# Varying a minibinder against an Activator of Hsp90 ATPase homologue 1/2-like domain

The target is Activator of Hsp90 ATPase homologue 1/2-like C-terminal domain-containing protein.

Target sequence: MSLTLELDYQYATSVEKLWSALTDSSKLAKWVANIHTGQGMENDFKPVVGHRFQFRTQPTEYWDGIIKGEVLIVEEPHRLSYTWESGEKHAVTWTLHDLGNGKVNLHLEQTGISNPQALAGAKYGWSKWCEGLEKLLA

Starting minibinder: MDEIVREVEELFFQAMMVNISREELKKKARSLLRRLDNSDEPEEYIERERERIARLMREFGLDEEEEEEEQ

Structure prediction before any mutation:
Amino acid sequence: MSLTLELDYQYATSVEKLWSALTDSSKLAKWVANIHTGQGMENDFKPVVGHRFQFRTQPTEYWDGIIKGEVLIVEEPHRLSYTWESGEKHAVTWTLHDLGNGKVNLHLEQTGISNPQALAGAKYGWSKWCEGLEKLLA
Amino acid sequence: MDEIVREVEELFFQAMMVNISREELKKKARSLLRRLDNSDEPEEYIERERERIARLMREFGLDEEEEEEEQ
């Protein structure tokens, strides 16, 4: 049926700084990158429920280079959710937990994934992007 | 040498974004391995990149057919 990806990352940062990195379009462009070219994806993200956004990059052999989404939940600074569509439509939810020791746990949930290969792909992509996020927050 | 590395990144990045058939993804990955093996790069580089591609194939479930090789 439907598969769910769940990942957890810990960053040495504040909840406010992490929230900003997840919601500011110019910061998003620094870590949500075209993994092939290394260039950040142009986007018009805004943390406003109902806002429809796109991330855009160069097309490839199989993909038109566009991710579409609509913001579903904005509970600043702890919870952000939106749709995420490049082929099939998925839902992405980020949850930030302040650990109280100068670190924040970032939980990713992505639902609506139709098969194990797509699950592996999502894990690969978010892992690469979240490495970039760590560098941005450092 | 950066070209093969970039093509590997592009292939698996695409697999993140759209459904590519398992057989097509295997075909593309194996083609990159052949190009790597036939390159003029130092042996140490070839072995390192071969290992990277093999890890990606395992993560995507493309090498689960080890049974056909051993069994």

Nothing here is measured in the lab: the structures are computed, and each effect is judged by how a prediction model rates the interface.

## p.Phe13Tyr + p.Leu25Ile + p.Lys28Arg

In the starting design, our first template, Phe13 lies against the target's Asn34, Ile35 and Trp63. Binder Leu25 rests on target Gln117, while binder Lys28 forms a salt bridge with target Glu61 and leans on Tyr62.

The variant underperforms in silico and is discarded. Each substitution looks conservative, yet the binder cannot be placed reliably, so the contacts offer no explanation.

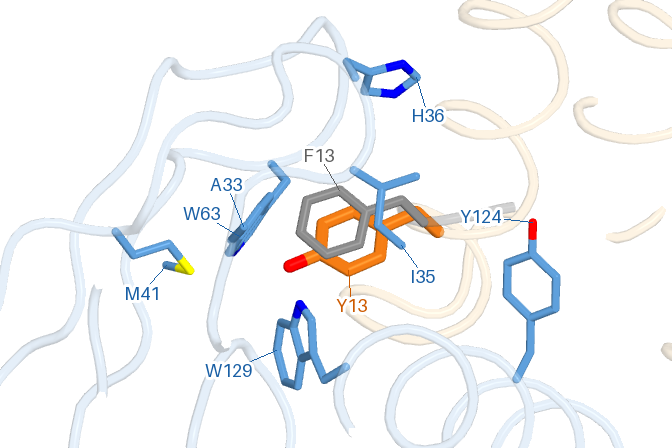
Binder p.Phe13Tyr near target Ile35, His36 and Trp63, with the old side chain gray, the new one orange and target residues blue. Each close-up shows one of several predicted models, with close polar atoms joined by dashes; the text counts only contacts that most of the models share.

## p.Met16Phe

Met16, in the binder's first helix, lies over the target's Gly121, Gly125 and Trp129.

With phenylalanine the modelled interaction gets stronger, and this becomes the template. The ring keeps those partners and adds target Ala122 and Trp126. Glycines leave a shallow hollow on a helix face, and a flat, rigid ring probably fills it better than a flexible methionine.

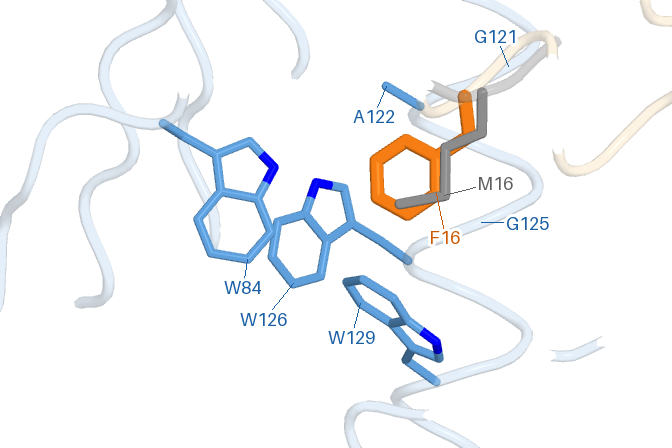
Binder p.Met16Phe among target Gly121, Ala122, Gly125, Trp126 and Trp129.

## p.Phe12Val

The binder's Phe12, a helical turn earlier, sits against target Tyr124.

Valine is expected to reduce affinity sharply, so phenylalanine stays. No dependable binding mode emerges. The short, β-branched side chain may support the helix or its packing poorly, but there are no contacts to check that against.

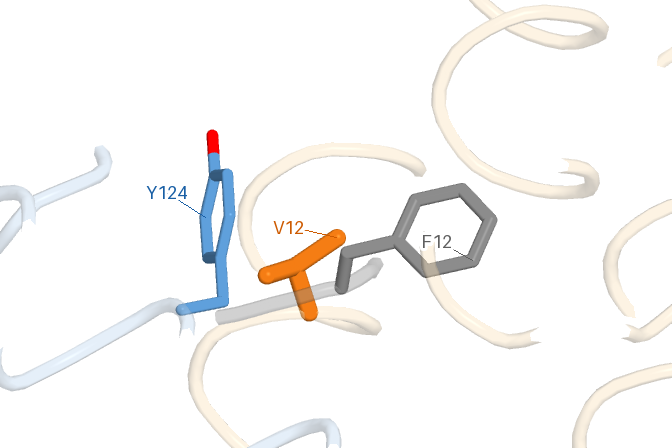
Binder p.Phe12Val beside target Tyr124.

## p.Glu10Trp + p.Phe12Tyr + p.Phe60Trp

Binder Glu10 touches target His36, and binder Phe12 touches Tyr124. From the binder's third helix, Phe60 covers target Ala120, Gly121 and Tyr124 and makes a backbone hydrogen bond to Gln117.

The modelled interaction gets weaker, and the template stands. Trp10 spreads onto target Asn34, Thr60 and Trp63, and Tyr12 keeps its partner. Trp60, however, gives up Gly121 and the hydrogen bond, while binder Leu56 leaves Tyr124. The indole may fit badly against the target helix, though no substitution is isolated here.

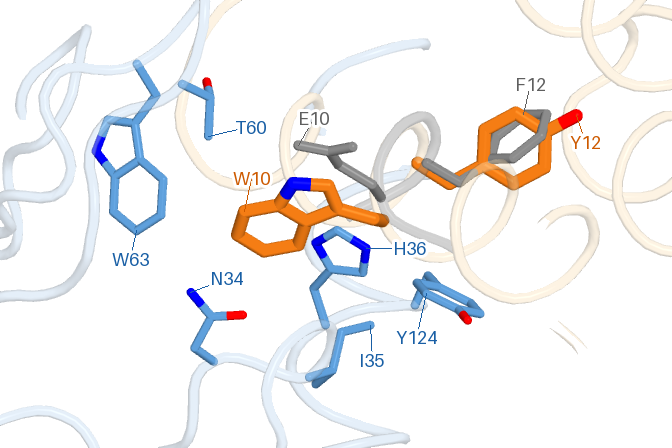
Binder p.Glu10Trp and p.Phe12Tyr with target Asn34, His36, Thr60, Trp63 and Tyr124.

## p.Phe16Val

The template's Phe16 spans target Gly121, Ala122, Gly125, Trp126 and Trp129.

Valine underperforms in silico and is not kept. It contacts target Gly121, Tyr124 and Gly125 but reaches neither tryptophan, and binder Asn19 loses its hydrogen bonds to target Glu88 and Asn115. Since phenylalanine is preferred to both methionine and valine, the site seems to need a broad ring.

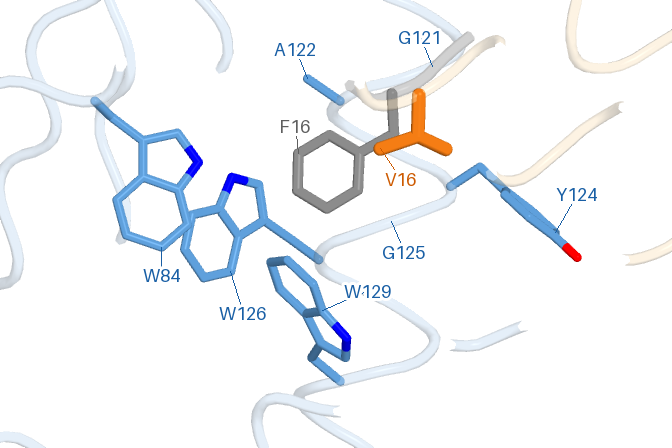
Binder p.Phe16Val facing target Gly121, Tyr124, Gly125, Trp126 and Trp129.

## p.Met17Phe + p.Val18Ile + p.Asn19Leu

These residues end the binder's first helix and begin the following loop. Met17 nestles among target Trp63, Ile67 and Trp129, with backbone hydrogen bonds to Ser86 and Gly87. Binder Val18 meets target Tyr62 and Trp63, and binder Asn19 hydrogen-bonds to Glu88 and Asn115.

Together the substitutions make the modelled interaction much weaker, and all are dropped. The binder's position becomes uncertain. Extra bulk at 17 and 18 could crowd a snug site, but the individual effects cannot be separated.

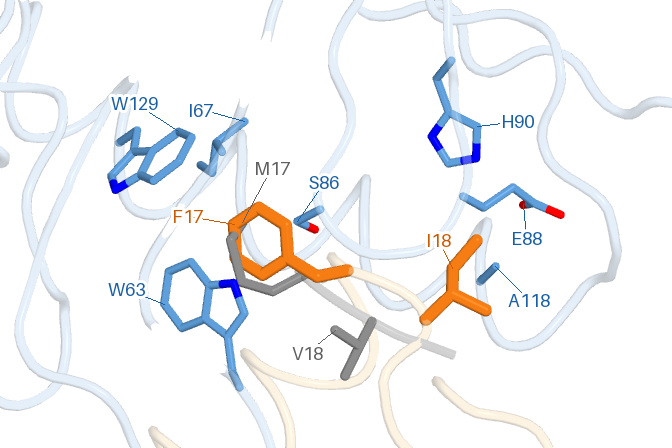
Binder p.Met17Phe and p.Val18Ile near target Trp63, Ile67, Ser86 and Trp129.

## p.Gln14His + p.Lys28Asn + p.Leu62Glu

Binder Gln14 lies along a target loop, hydrogen-bonding to Thr60 and the backbone of Tyr62. Binder Lys28 pairs with Glu61 in that loop, while Leu62, in the binder's fourth helix, only grazes target Gln117.

This variant underperforms badly in silico, leaving the template unchanged. There is no trustworthy complex to inspect. Histidine may not reproduce glutamine's hydrogen bonds, and asparagine cannot make a salt bridge, so two links to one loop may be failing together.

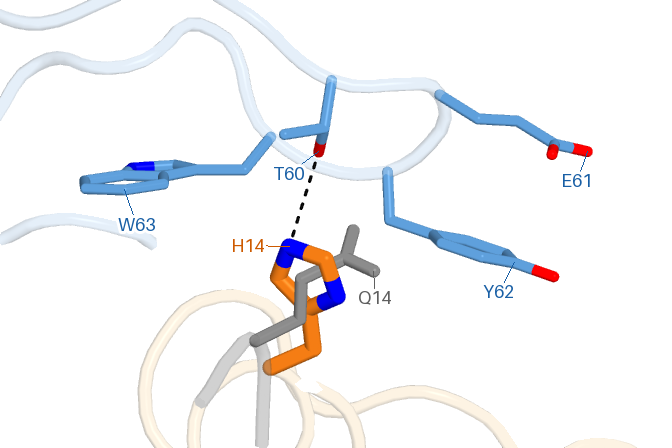
Binder p.Gln14His beside target Thr60, Glu61, Tyr62 and Trp63.

## p.Phe13Val + p.Leu25Gln + p.Leu56Lys

In the current template, Phe13 contacts target Ile35 and Trp129. Binder Leu25 brushes target Gln117, and binder Leu56 rests on Tyr124.

A large drop in affinity is predicted, and the variant is set aside. Again the model finds no convincing placement. Shrinking one hydrophobic side chain and making two others polar could disturb the interface, the binder's own fold, or both.

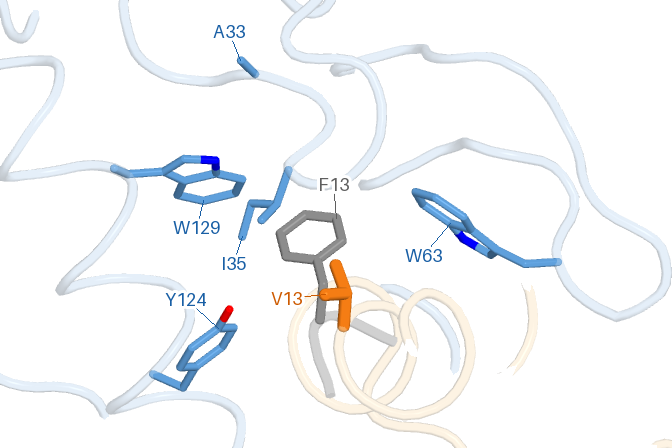
Binder p.Phe13Val near target Ile35, Trp63, Tyr124 and Trp129.

## p.Phe13Tyr

Tyrosine now appears alone, adding a hydroxyl to the binder ring that sits against target Ile35 and Trp129.

The modelled interaction gets weaker, so Phe13 is retained. Tyr13 keeps Ile35 but leaves Trp129, lying instead against target Asn34, His36 and Trp63. The hydroxyl is probably hard to accommodate in the hydrophobic site. This substitution could therefore account for some of the first variant's loss.

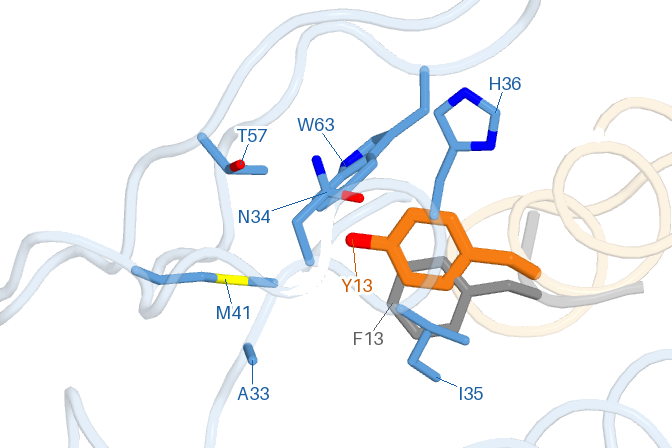
Binder p.Phe13Tyr with target Asn34, Ile35, His36 and Trp63.

## p.Ala15Asn

Ala15, in the binder's first helix, makes only glancing contact with target Gln117, Ala118 and Gly121.

Asparagine outperforms it by a wide margin in silico and enters the template. Its amide hydrogen-bonds to target Gln117, which also gains a backbone hydrogen bond from binder Ile20 while losing one from Phe60. The likely benefit is a well-placed polar partner where a methyl group did little.

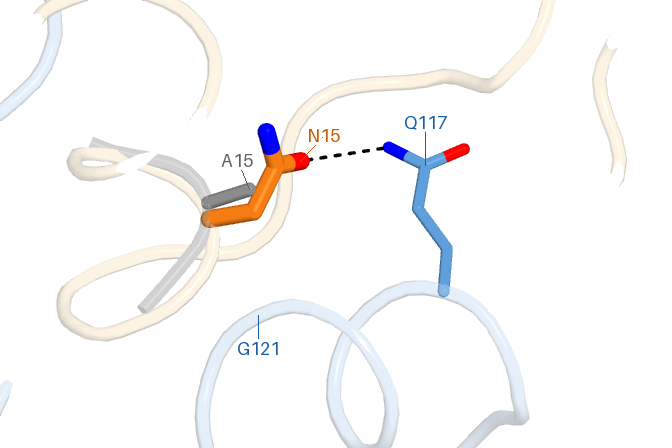
Binder p.Ala15Asn beside target Gln117 and Gly121.

## p.Lys27Arg

Lys27, in the binder's second helix, has no persistent contact with the target.

Predicted affinity is essentially unchanged, and lysine stays. Arginine finds no partner either, as one might expect when the charge is conserved away from the interface.

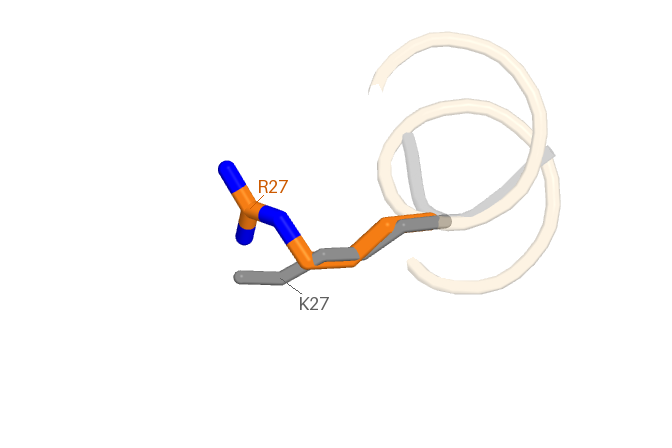
Binder p.Lys27Arg, with no target residue close enough to draw.

## p.Glu47Arg

This substitution reverses a charge in the binder's third helix, where Glu47 makes no lasting target contact.

The variant performs about as well as the template in silico and is not adopted. Arg47 also stays clear of the target, which suggests that charge here matters little.

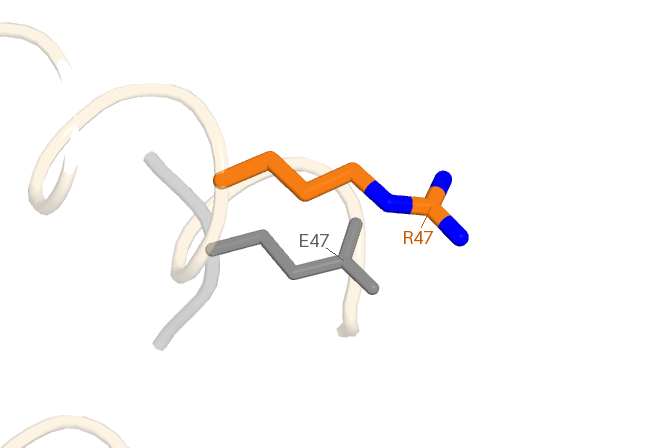
Binder p.Glu47Arg, with no target residue in range.

## p.Gln14Lys

In the present template, Gln14 rests on target Thr60 and hydrogen-bonds to it.

Lysine is expected to reduce affinity, so glutamine remains. Lys14 loses Thr60 and just skims target Tyr62, while binder Arg6 and Ile20 come away from His36 and Tyr62, respectively. The loop appears to suit a neutral amide, in keeping with the poor result for the combination containing His14.

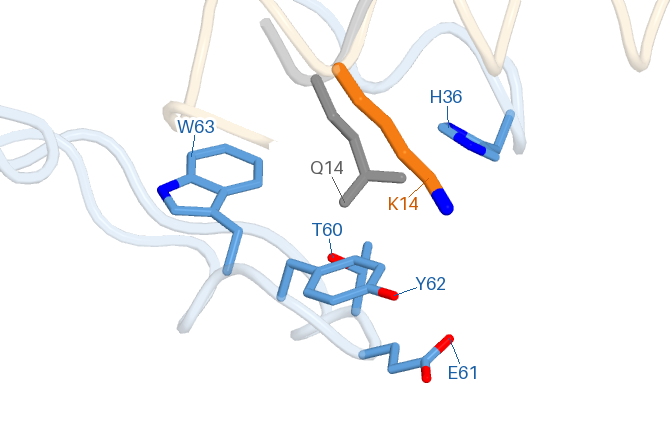
Binder p.Gln14Lys near target Thr60, Glu61 and Tyr62.

## p.Asp2Ser + p.Val8Ala + p.Glu65Asp

Asp2 lies at the binder's N-terminus, Val8 in its first helix and Glu65 in its fourth. None engages the target consistently.

The variant outperforms the template in silico and replaces it. The new residues also stay off the target, although binder Asn15 now packs against target Gln117 and binder Phe12 leaves Tyr124. These contacts do not explain the gain well. Alanine favors helices more than valine does, so an indirect effect is possible, but no single substitution can take the credit.

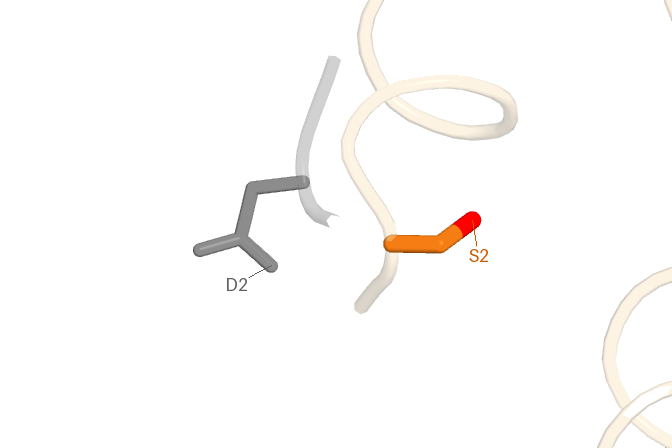
Binder p.Asp2Ser, with no target residue near enough to show.

## p.Asn19His

From the binder's loop, Asn19 hydrogen-bonds to target Glu88 and Asn115.

The modelled interaction holds about level, and the template keeps asparagine. His19 makes no regular target contact, so those hydrogen bonds seem dispensable, perhaps because water can satisfy the same groups.

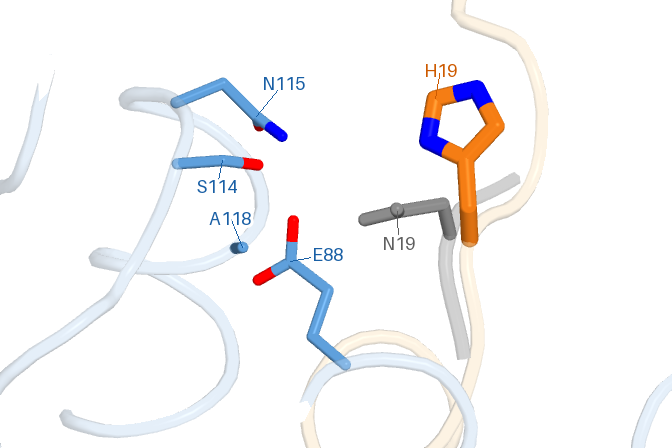
Binder p.Asn19His near target Glu88, Ser114 and Asn115.

## p.Glu9Met + p.Asn19Glu + p.Lys28Glu

Binder Glu9 hydrogen-bonds to target His36, binder Asn19 to Glu88 and Asn115, and binder Lys28 makes its salt bridge with Glu61.

The combination is expected to reduce affinity greatly and is rejected. Met9 merely brushes target Ile35, Tyr124 and Lys128, Glu19 has no stable partner, and Glu28 sits close to the like-charged Glu61. Turning attraction into repulsion is a plausible cause. However, the His36 hydrogen bond is also lost, and an acid at 19 may be unwelcome near target Glu88.

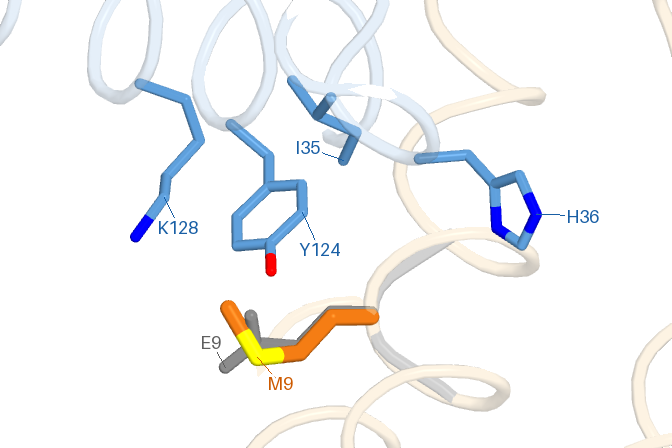
Binder p.Glu9Met with target Ile35, His36, Tyr124 and Lys128.

## The resulting design

The best design carries p.Asp2Ser + p.Val8Ala + p.Ala15Asn + p.Met16Phe + p.Glu65Asp. It far outperforms the starting design in silico, and its interface is predicted with confidence.

Final sequence: MSEIVREAEELFFQNFMVNISREELKKKARSLLRRLDNSDEPEEYIERERERIARLMREFGLDEDEEEEEQ

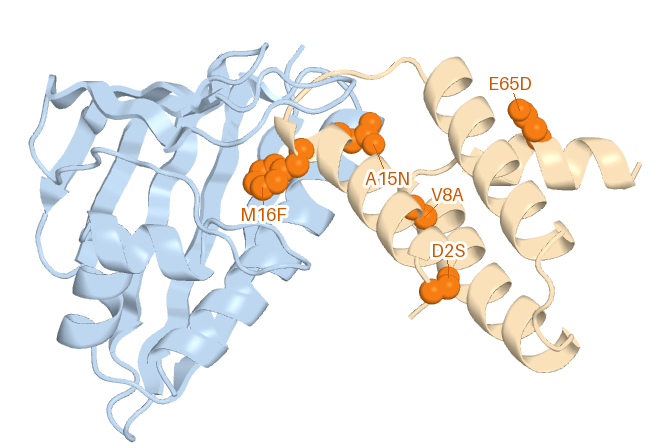
The final complex, with the target pale blue, the binder pale orange and side chains that differ from the start as orange spheres.

## What this target wants from a binder

The predictions favor a hydrophobic center supplied by the binder's first helix. Position 16 suits phenylalanine, lying across target Gly121 and Gly125 and reaching Trp126 and Trp129. Position 13 prefers phenylalanine to tyrosine beside target Ile35 and Trp129. Binder Met17 and Val18 cover the patch around target Trp63, while binder Leu56 and Phe60 flank Tyr124, though these four are varied only in combinations.

Around that center, the models favor neutral amides: binder Asn15 for target Gln117, and binder Gln14 for target Thr60. A positive charge at binder position 28 looks worth keeping opposite target Glu61, although it is never tested alone and the variant containing arginine there underperforms. Binder positions 19, 27 and 47 tolerate the single substitutions tried.

The predictions argue against valine at binder positions 12 and 16, even though Phe12 ends up without a steady target contact, and against lysine at 14. They also suggest caution with added bulk at 17, 18 and 60, polar replacements for Leu25 and Leu56, and an acid at 28, all on the less direct evidence of combined substitutions.